A phenylalanine sits on a loop of the target, a DnaA N-terminal domain-containing protein from Actinomycetota, and marks one end of the site considered here. The rest includes a helix that displays tryptophan, isoleucine and another phenylalanine among charged residues. The binder is a helical minibinder of 94 residues.

Target sequence: MELIEIKQRWNDVLDDLESTNRIVWIAFFDARLASCVDNVLLLDFSDATKFPDGHDLKSNLDQKHLDAVEASILKVFGIPLTVRIK

Starting binder: SAEEFLEPRNAYELLDLLERVFGGLRSPEEGIEFARELDKVVDRMELMRLLAVKYVLVLVYIKFASLDPEADEVVFGVIKKVFELIRERAREQQ

Modelled complex:
């Protein structure tokens, strides 16, 4: 699946997360879609605005968060993608 | 009052104040009130202060949203507003 197609409907994924899992919505709202190769969607948080001394949320995104995003992607696009953090 | 959240001299002092208030919250009702007081003043905050508010409001959400549907709706609503303000302020700095 092409990255541009995912970008065009990414707000639908965020809207689904808002209705189903607001913690995951919070965690992924600032993600940039970096690439999609071999059905691996790579997310990038390096451009997210950050508090300088590390008083930001340092939740390591765990597999449950990634599973929720992947479930929402499957619901919206009908295609399973693997989500990885850059 | 809500104006007390504008008194800190910088975002780091605001974060310290917000963490102290958060540490004293004992009920979803207090979490709702805290979020509503912040909602009154976040429009006047610059980017770094908004990042401090975002951080603490997410802690409020994690603690209270599963305990009270009203806390879920009110606190998340303010979080969304703060995310939008952060995006707006970041754009202005570019």
């Amino acid at each position: 699946m092409e990255l541009i197609e995912i970008k065009q409907r990414w707000n639908d994924v965020l809207d689904d997360l808002e209705s189903t899992n607001r913690i995951v919505w919070i965690a992924f709202f600032d993600a940039r879609l970096a690439s999609c190769v071999d059905n691996v969607l790579l997310l990038d948080f390096s451009d997210a605005t950050k508090f300088p001394d590390g008083h930001d949320l340092k939740s390591n995104l765990d597999q449950k968060h990634l599973d929720a995003v992947e479930a929402s992607i499957l619901k919206v696009f009908g295609i399973p993608l693997t989500v990885r953090i850059k | 009052s809500a104006e007390e959240f504008l008194e800190p001299r910088n975002a780091y002092e605001l974060l310290d104040l917000l963490e102290r208030v958060f540490g004293g919250l004992r009920s979803p009702e207090e979490g709702i009130e805290f979020a509503r007081e912040l909602d009154k003043v976040v429009d006047r905050m610059e980017l770094m202060r908004l990042l401090a508010v975002k951080y603490v409001l997410v802690l409020v959400y994690i603690k209270f949203a599963s305990l009270d549907p009203e806390a879920d709706e009110v606190v998340f609503g303010v979080i969304k507003k703060v995310f939008e303000l952060i995006r707006e302020r970041a754009r202005e700095q570019q």

All structures are predictions, and every verdict on binding is computed from them rather than measured.

At the start, binder helices 2 and 4 surround the target's loop residue Phe51. Binder helix 5 lays Phe76 and Phe83 against target Trp25 and Ile26, while its Asp72 and Glu73 pair with target Arg22. Each candidate is compared with the parent sequence, the best design up to that point.

The first candidate, F83R with E84R, is a far poorer predicted binder. Binder Phe83 covers target Trp25, Ile26, Phe29 and Asp30, whereas arginine packs only against Phe29 and forms a salt bridge to Asp30. Binder position 84 scarcely reaches the target either way, so the likelier cost is the exchange of hydrophobic packing for an ion pair.

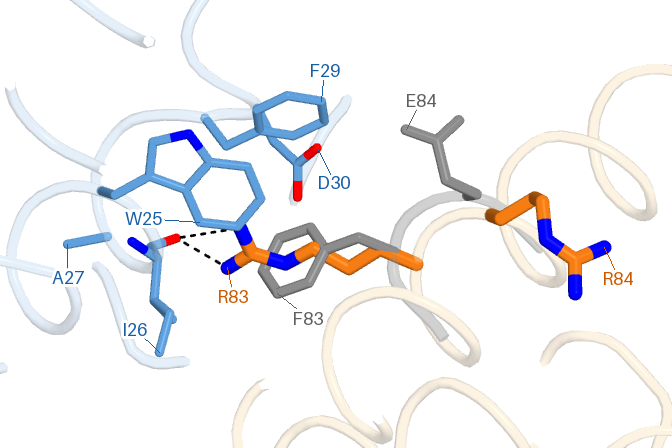
F83R and E84R near target Trp25, Ile26, Phe29 and Asp30, with old side chains in gray, new ones in orange and target residues in blue. In every panel, a dashed line is a polar contact in that particular model; the discussion ignores those that don't recur across predictions.

With A11M and E73D, predicted affinity is essentially unchanged. Binder Met11 extends from target Phe51 to Pro52, but binder Tyr12 and Met48 lose Phe51, so packing seems merely redistributed. The binder's shorter Asp73 still pairs with target Arg22.

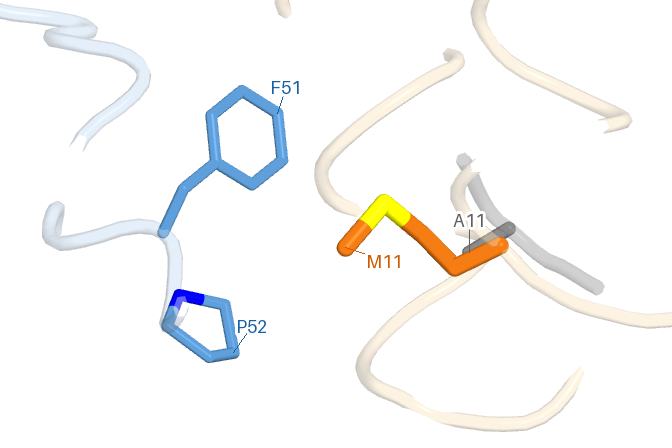
A11M beside target Phe51 and Pro52.

Pairing A11M with R87Y is predicted to diminish binding. Packing around the target loop shifts much as before, although binder Met11 now touches only target Pro52. Binder Arg87 rests on target Phe29, and tyrosine finds no lasting contact. Since A11M is tolerated in the previous candidate, suspicion falls on R87Y.

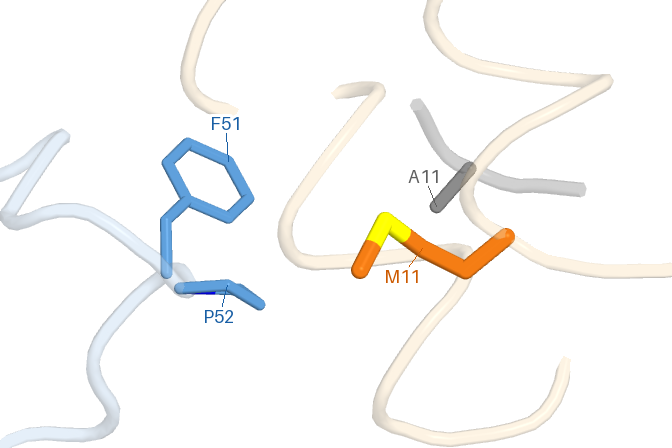
A11M, from the candidate that also carries R87Y, with target Phe51 and Pro52.

Y61E with E84A is much less likely to bind, by the model. The ring of binder Tyr61, on helix 4, lies against target Arg22 and Ile23, and glutamate only grazes them. With binder Ala84 out of contact, I suspect the missing ring, which an acid apparently cannot replace even beside an arginine.

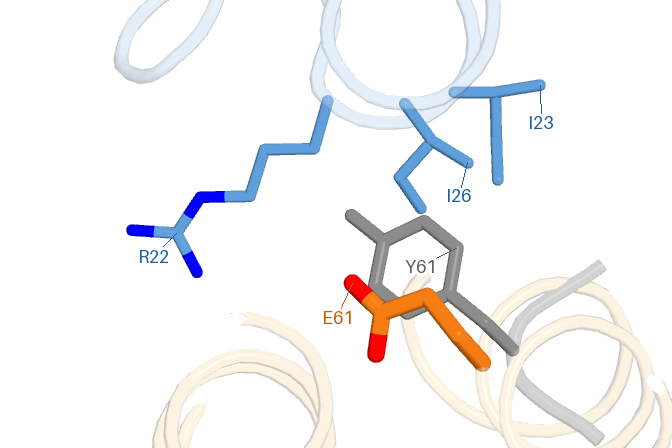
Y61E with target Arg22, Ile23 and Ile26.

L15Y and M48E leave predicted affinity about level. On helix 2, binder Tyr15 keeps the leucine's contact with target Phe51 and hydrogen bonds to target His55. On helix 4, binder Glu48 gives up most of the methionine's packing against target Phe51 and Pro52. A gain may offset a loss, or neither may matter much.

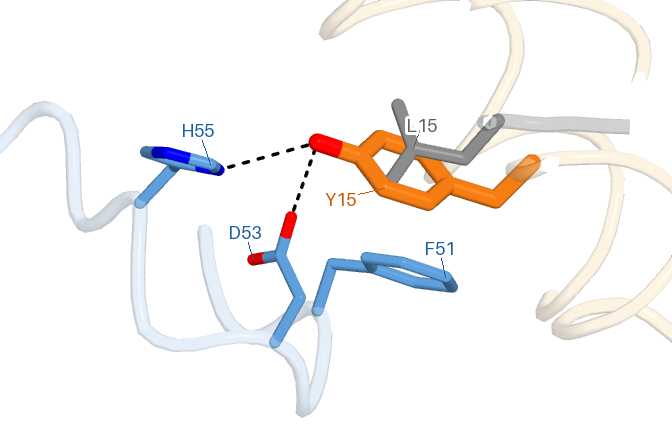
L15Y with target Phe51, Asp53 and His55.

For L51I with F83K, predicted affinity decreases sharply. Binder Leu51 spans target Thr49, Lys50 and Phe51, while the β-branched isoleucine reaches only Phe51. Binder Lys83 keeps the phenylalanine's hydrophobic neighbours and bonds to target Asp30 and the Ile26 backbone. Partly burying its charge may cost more than those bonds return, though the thinner loop packing could also be responsible.

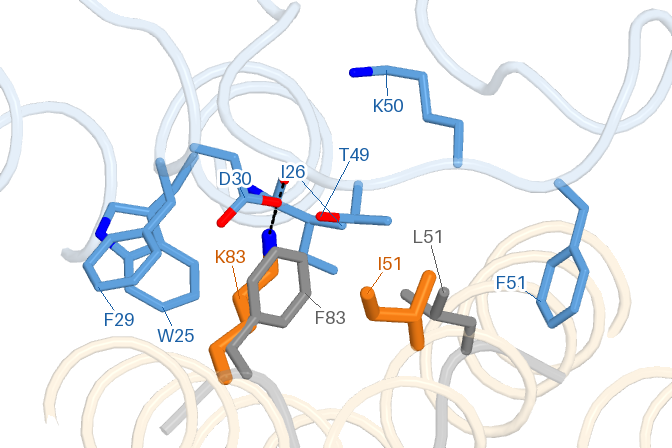
F83K and L51I with target Trp25, Ile26, Phe29, Asp30 and Thr49 to Phe51.

The candidate carrying Y12E and E84I is a better predicted binder. Binder Glu12, on helix 2, keeps the tyrosine's contact with target Phe51, loses Pro52 and approaches the like charge of target Asp53. Binder Ile84 makes no persistent contact. The contacts do not explain the gain, but both mutations enter the parent sequence.

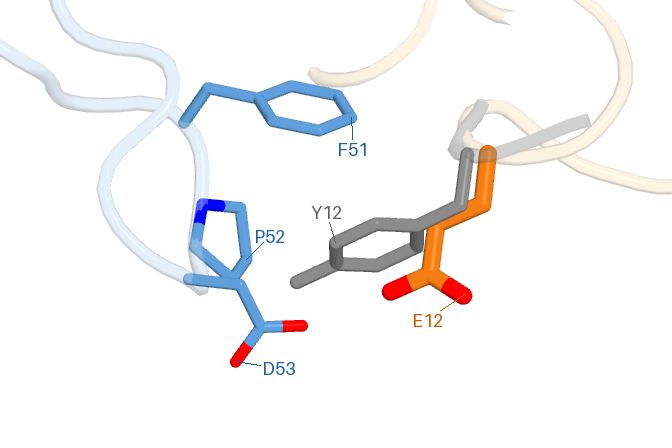
Y12E with target Phe51, Pro52 and Asp53.

Adding E19Y and F83V makes little difference to predicted affinity. Binder position 19 loses only a glancing touch on target His55. Binder Val83 stays against target Trp25 and Phe29, although both it and binder Lys54 lose target Asp30. A smaller side chain seems acceptable here if it is nonpolar.

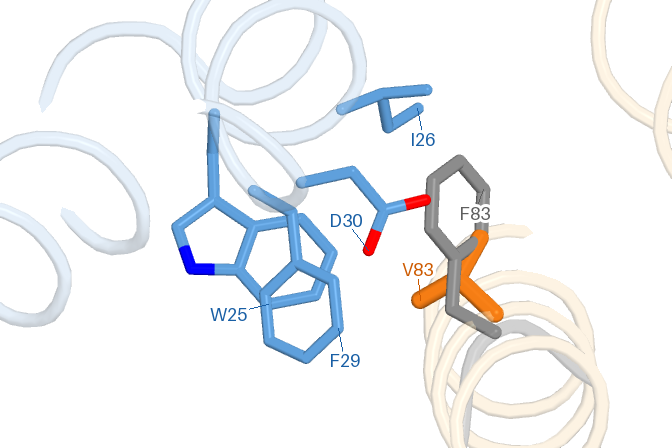
F83V with target Trp25, Ile26, Phe29 and Asp30.

L15T together with K80N is predicted to diminish binding greatly. In the parent sequence, Leu15 touches target Phe51 and His55, and Lys80 lies along target Trp25 while pairing with Glu18. Short polar replacements could weaken both patches, but this candidate cannot be placed reliably, so its contacts are unknown.

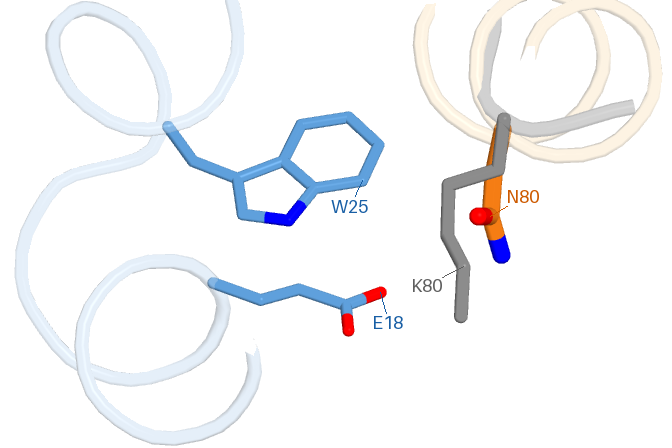
K80N with target Glu18 and Trp25.

With D72E and F76V, predicted affinity is far lower. Again the binding geometry is uncertain. Binder Phe76 normally nestles among target Glu18, Arg22, Trp25 and Ile26, a space valine probably cannot fill. Lengthening binder Asp72 may also disturb its salt bridge to target Arg22.

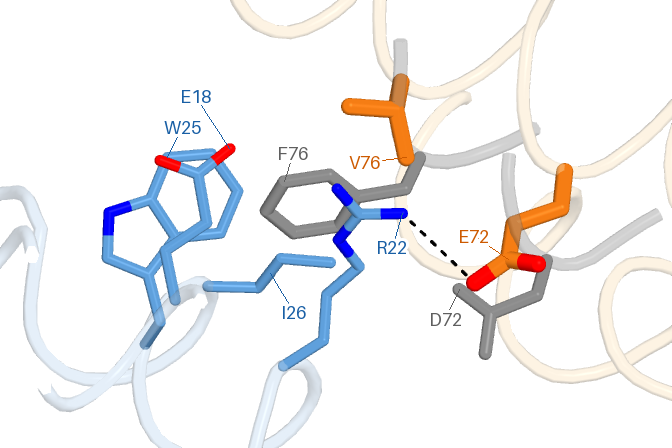
F76V and D72E with target Glu18, Arg22, Trp25 and Ile26.

F83M with A90E is about as likely to bind as the parent sequence, by the model. Flexible, nonpolar binder Met83 covers target Trp25, Ile26 and Phe29, plausibly standing in for the ring. Binder Glu90 hydrogen bonds to target Thr49, which alanine hardly reaches, yet the pair brings no net benefit.

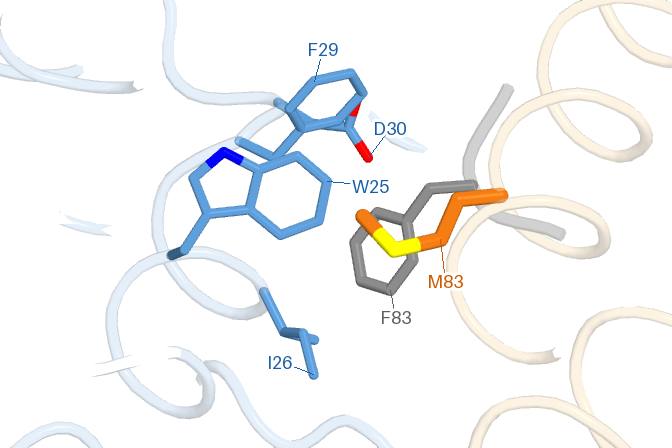
F83M with target Trp25, Ile26, Phe29 and Asp30.

D72W and K80Y give a much poorer predicted binder. No dependable complex emerges, but the mutations remove the charges that pair with target Arg22 and Glu18, respectively. Bulky aromatics appear to be poor substitutes at one or both positions.

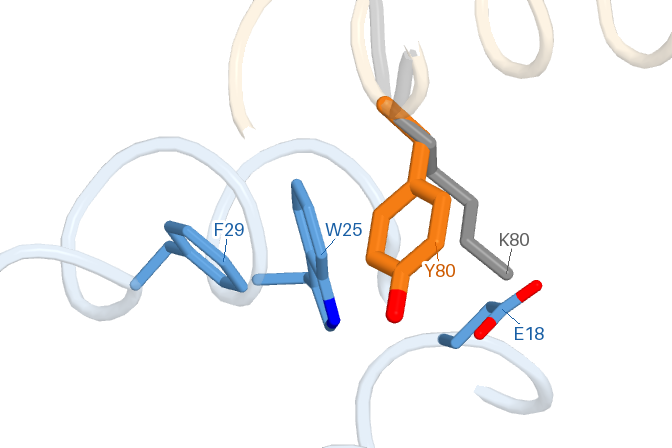
K80Y, laid onto the pose of the parent sequence, with target Glu18, Trp25 and Phe29.

When M48W accompanies F83N, predicted affinity decreases. Binder Trp48 fails to hold the methionine's contacts with target Phe51 and Pro52. Binder Asn83 still touches target Trp25 and Phe29, as valine does, but offers their rings a polar amide. Either change could account for the decline.

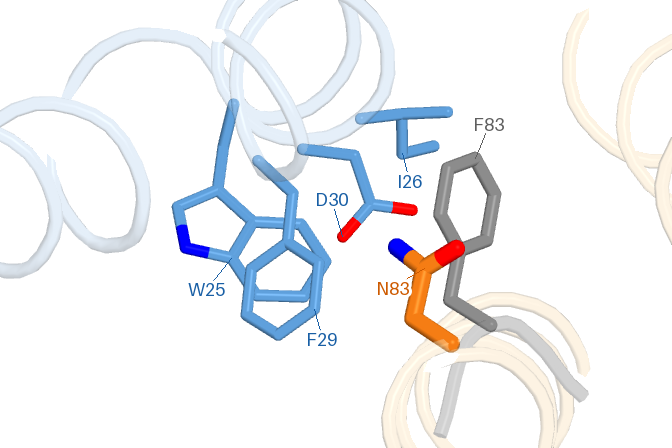
F83N with target Trp25, Ile26, Phe29 and Asp30.

Y55F plus F76Y is far less likely to bind, by the model. One mutation removes a hydroxyl from binder Tyr55, which lies against target His55, Asp56 and Leu57. The other adds one to the binder ring beside target Trp25 and Ile26. Without a trustworthy structure I cannot separate them, but chemically conservative changes can evidently be costly.

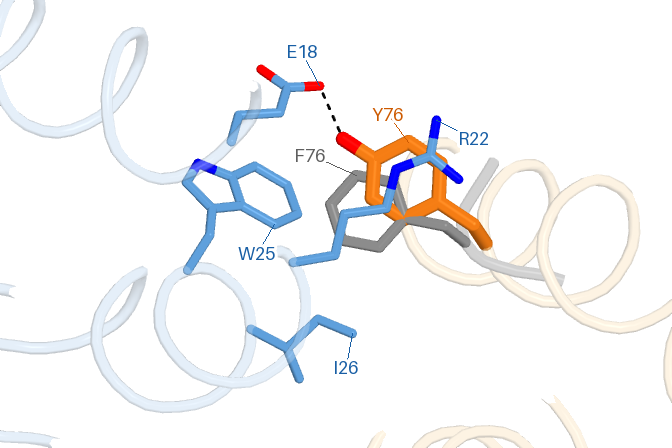
F76Y with target Glu18, Arg22, Trp25 and Ile26.

E12Y and I79V are predicted to boost binding. Returning tyrosine to binder position 12 restores contact with target Pro52 and removes the acid near target Asp53, a plausible benefit. On helix 5, binder Val79 touches target Ile26 as isoleucine does, with less bulk. Both mutations join Ile84 in the parent sequence.

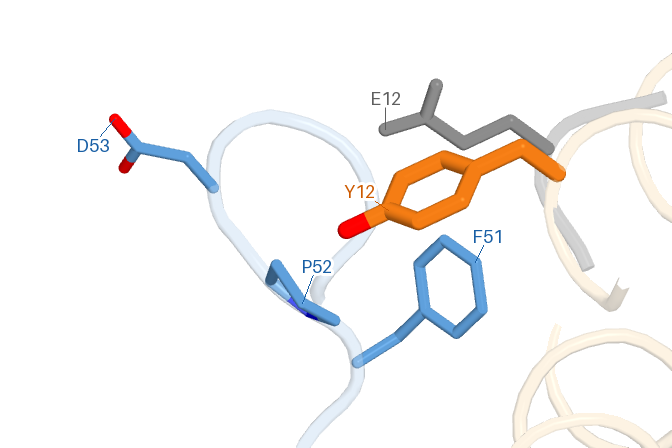
E12Y with target Phe51, Pro52 and Asp53.

With V79L and R87V, predicted affinity is lower. Binder Leu79 still meets target Ile26. Binder Arg87, however, both leans on target Phe29 and hydrogen bonds to its backbone, and valine can barely reach that residue. This echoes the R87Y candidate, though the larger leucine may contribute.

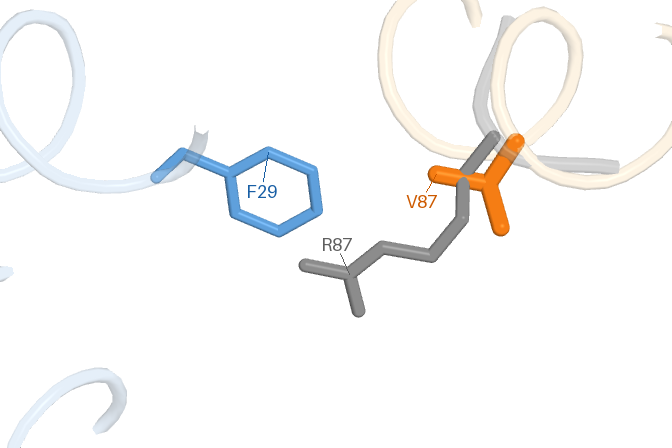
R87V beside target Phe29.

The Y61I and E73I candidate is a far poorer predicted binder. Its position on the target is unresolved. The parent sequence sets Tyr61 against target Arg22, Ile23 and Ile26 and pairs Glu73 with that same arginine, so losing ring and charge together probably undermines this end of the interface.

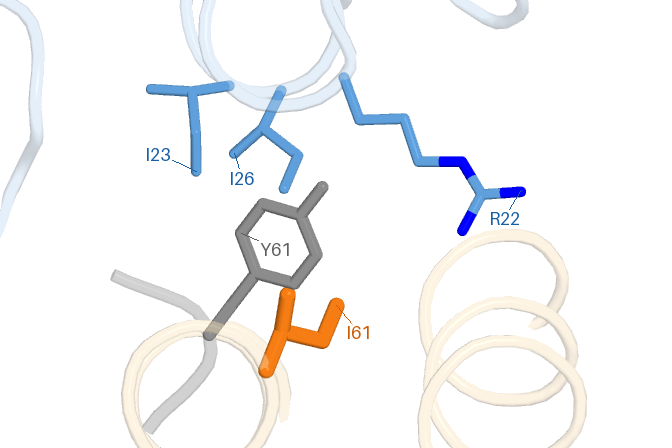
Y61I with target Arg22, Ile23 and Ile26.

Combining D72E with F76Y decreases predicted affinity steeply. Binder Glu72 retains the salt bridge to target Arg22, although binder Tyr61 loses that arginine. Binder Tyr76 gains a hydrogen bond to target Glu18 but leaves Ile26, suggesting that the hydroxyl draws the ring off its hydrophobic seat. Both mutations also occur in earlier poor candidates, so neither is cleared.

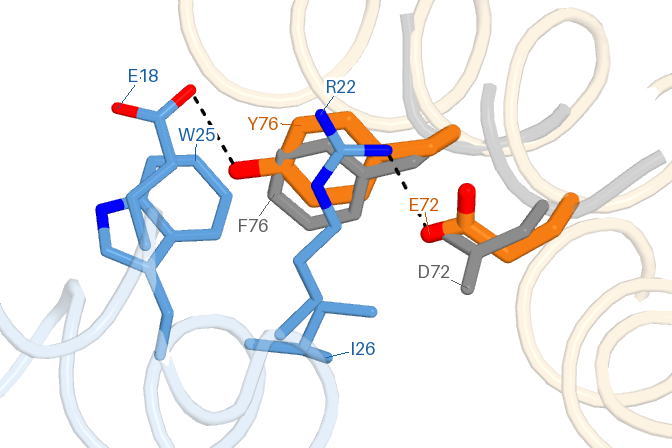
F76Y and D72E with target Glu18, Arg22, Trp25 and Ile26.

L51F with K80W is predicted to diminish binding severely. The binder's new phenylalanine keeps the leucine's contacts with target Thr49, Lys50 and Phe51, though neighbouring packing shifts. Binder Trp80 touches target Trp25 but forfeits the salt bridge to Glu18. That loss fits the other candidates lacking Lys80, although crowding at the loop is also possible.

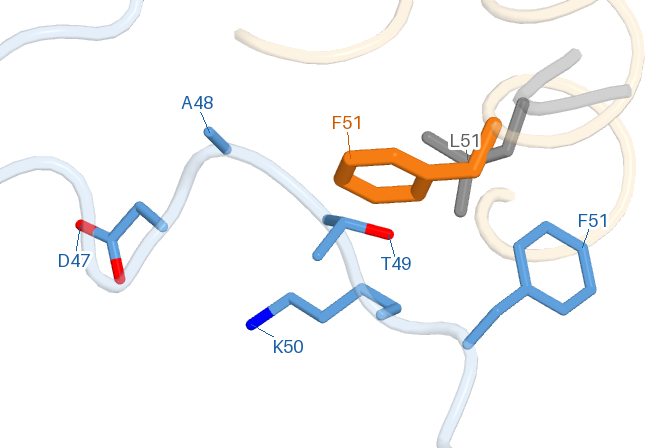
L51F with the target loop from Asp47 to Phe51.

The best design in the series is the candidate made by E12Y and I79V: SAEEFLEPRNAYELLDLLERVFGGLRSPEEGIEFARELDKVVDRMELMRLLAVKYVLVLVYIKFASLDPEADEVVFGVVKKVFILIRERAREQQ

It differs from the start only by I79V and E84I, yet its predicted affinity is far higher and its modelled interface is confident. Binder Val79 keeps the same target partner and Ile84 has no steady one, so the contacts leave the size of that gain unexplained.

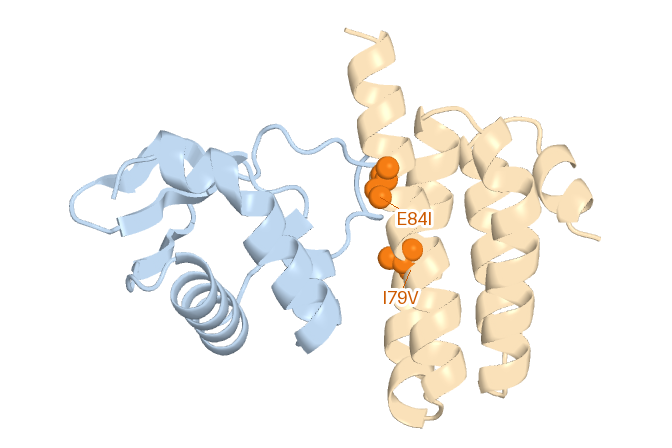
The whole final complex, with the target in pale blue, the binder in pale orange and the I79V and E84I side chains as orange spheres.

Because the mutations come in pairs, preferences at single positions remain inferences. Against the target helix bearing Trp25, Ile26 and Phe29, the predictions favor a nonpolar binder face: Phe76, Val79 and a hydrophobic residue at 83, where phenylalanine, methionine and valine all serve. Around that face they favor binder Tyr61, Asp72 and an acid at 73 for target Arg22, binder Lys80 for target Glu18, and binder Arg87 for target Phe29. The target's Phe51 loop is well served by binder Tyr12, Leu51 and Tyr55, with some latitude at binder positions 11, 15 and 48. The predictions argue against charged or polar residues at binder position 83, against reshaping binder Phe76 or Leu51, and against trading the salt bridges to target Glu18 and Arg22 for hydrophobic bulk.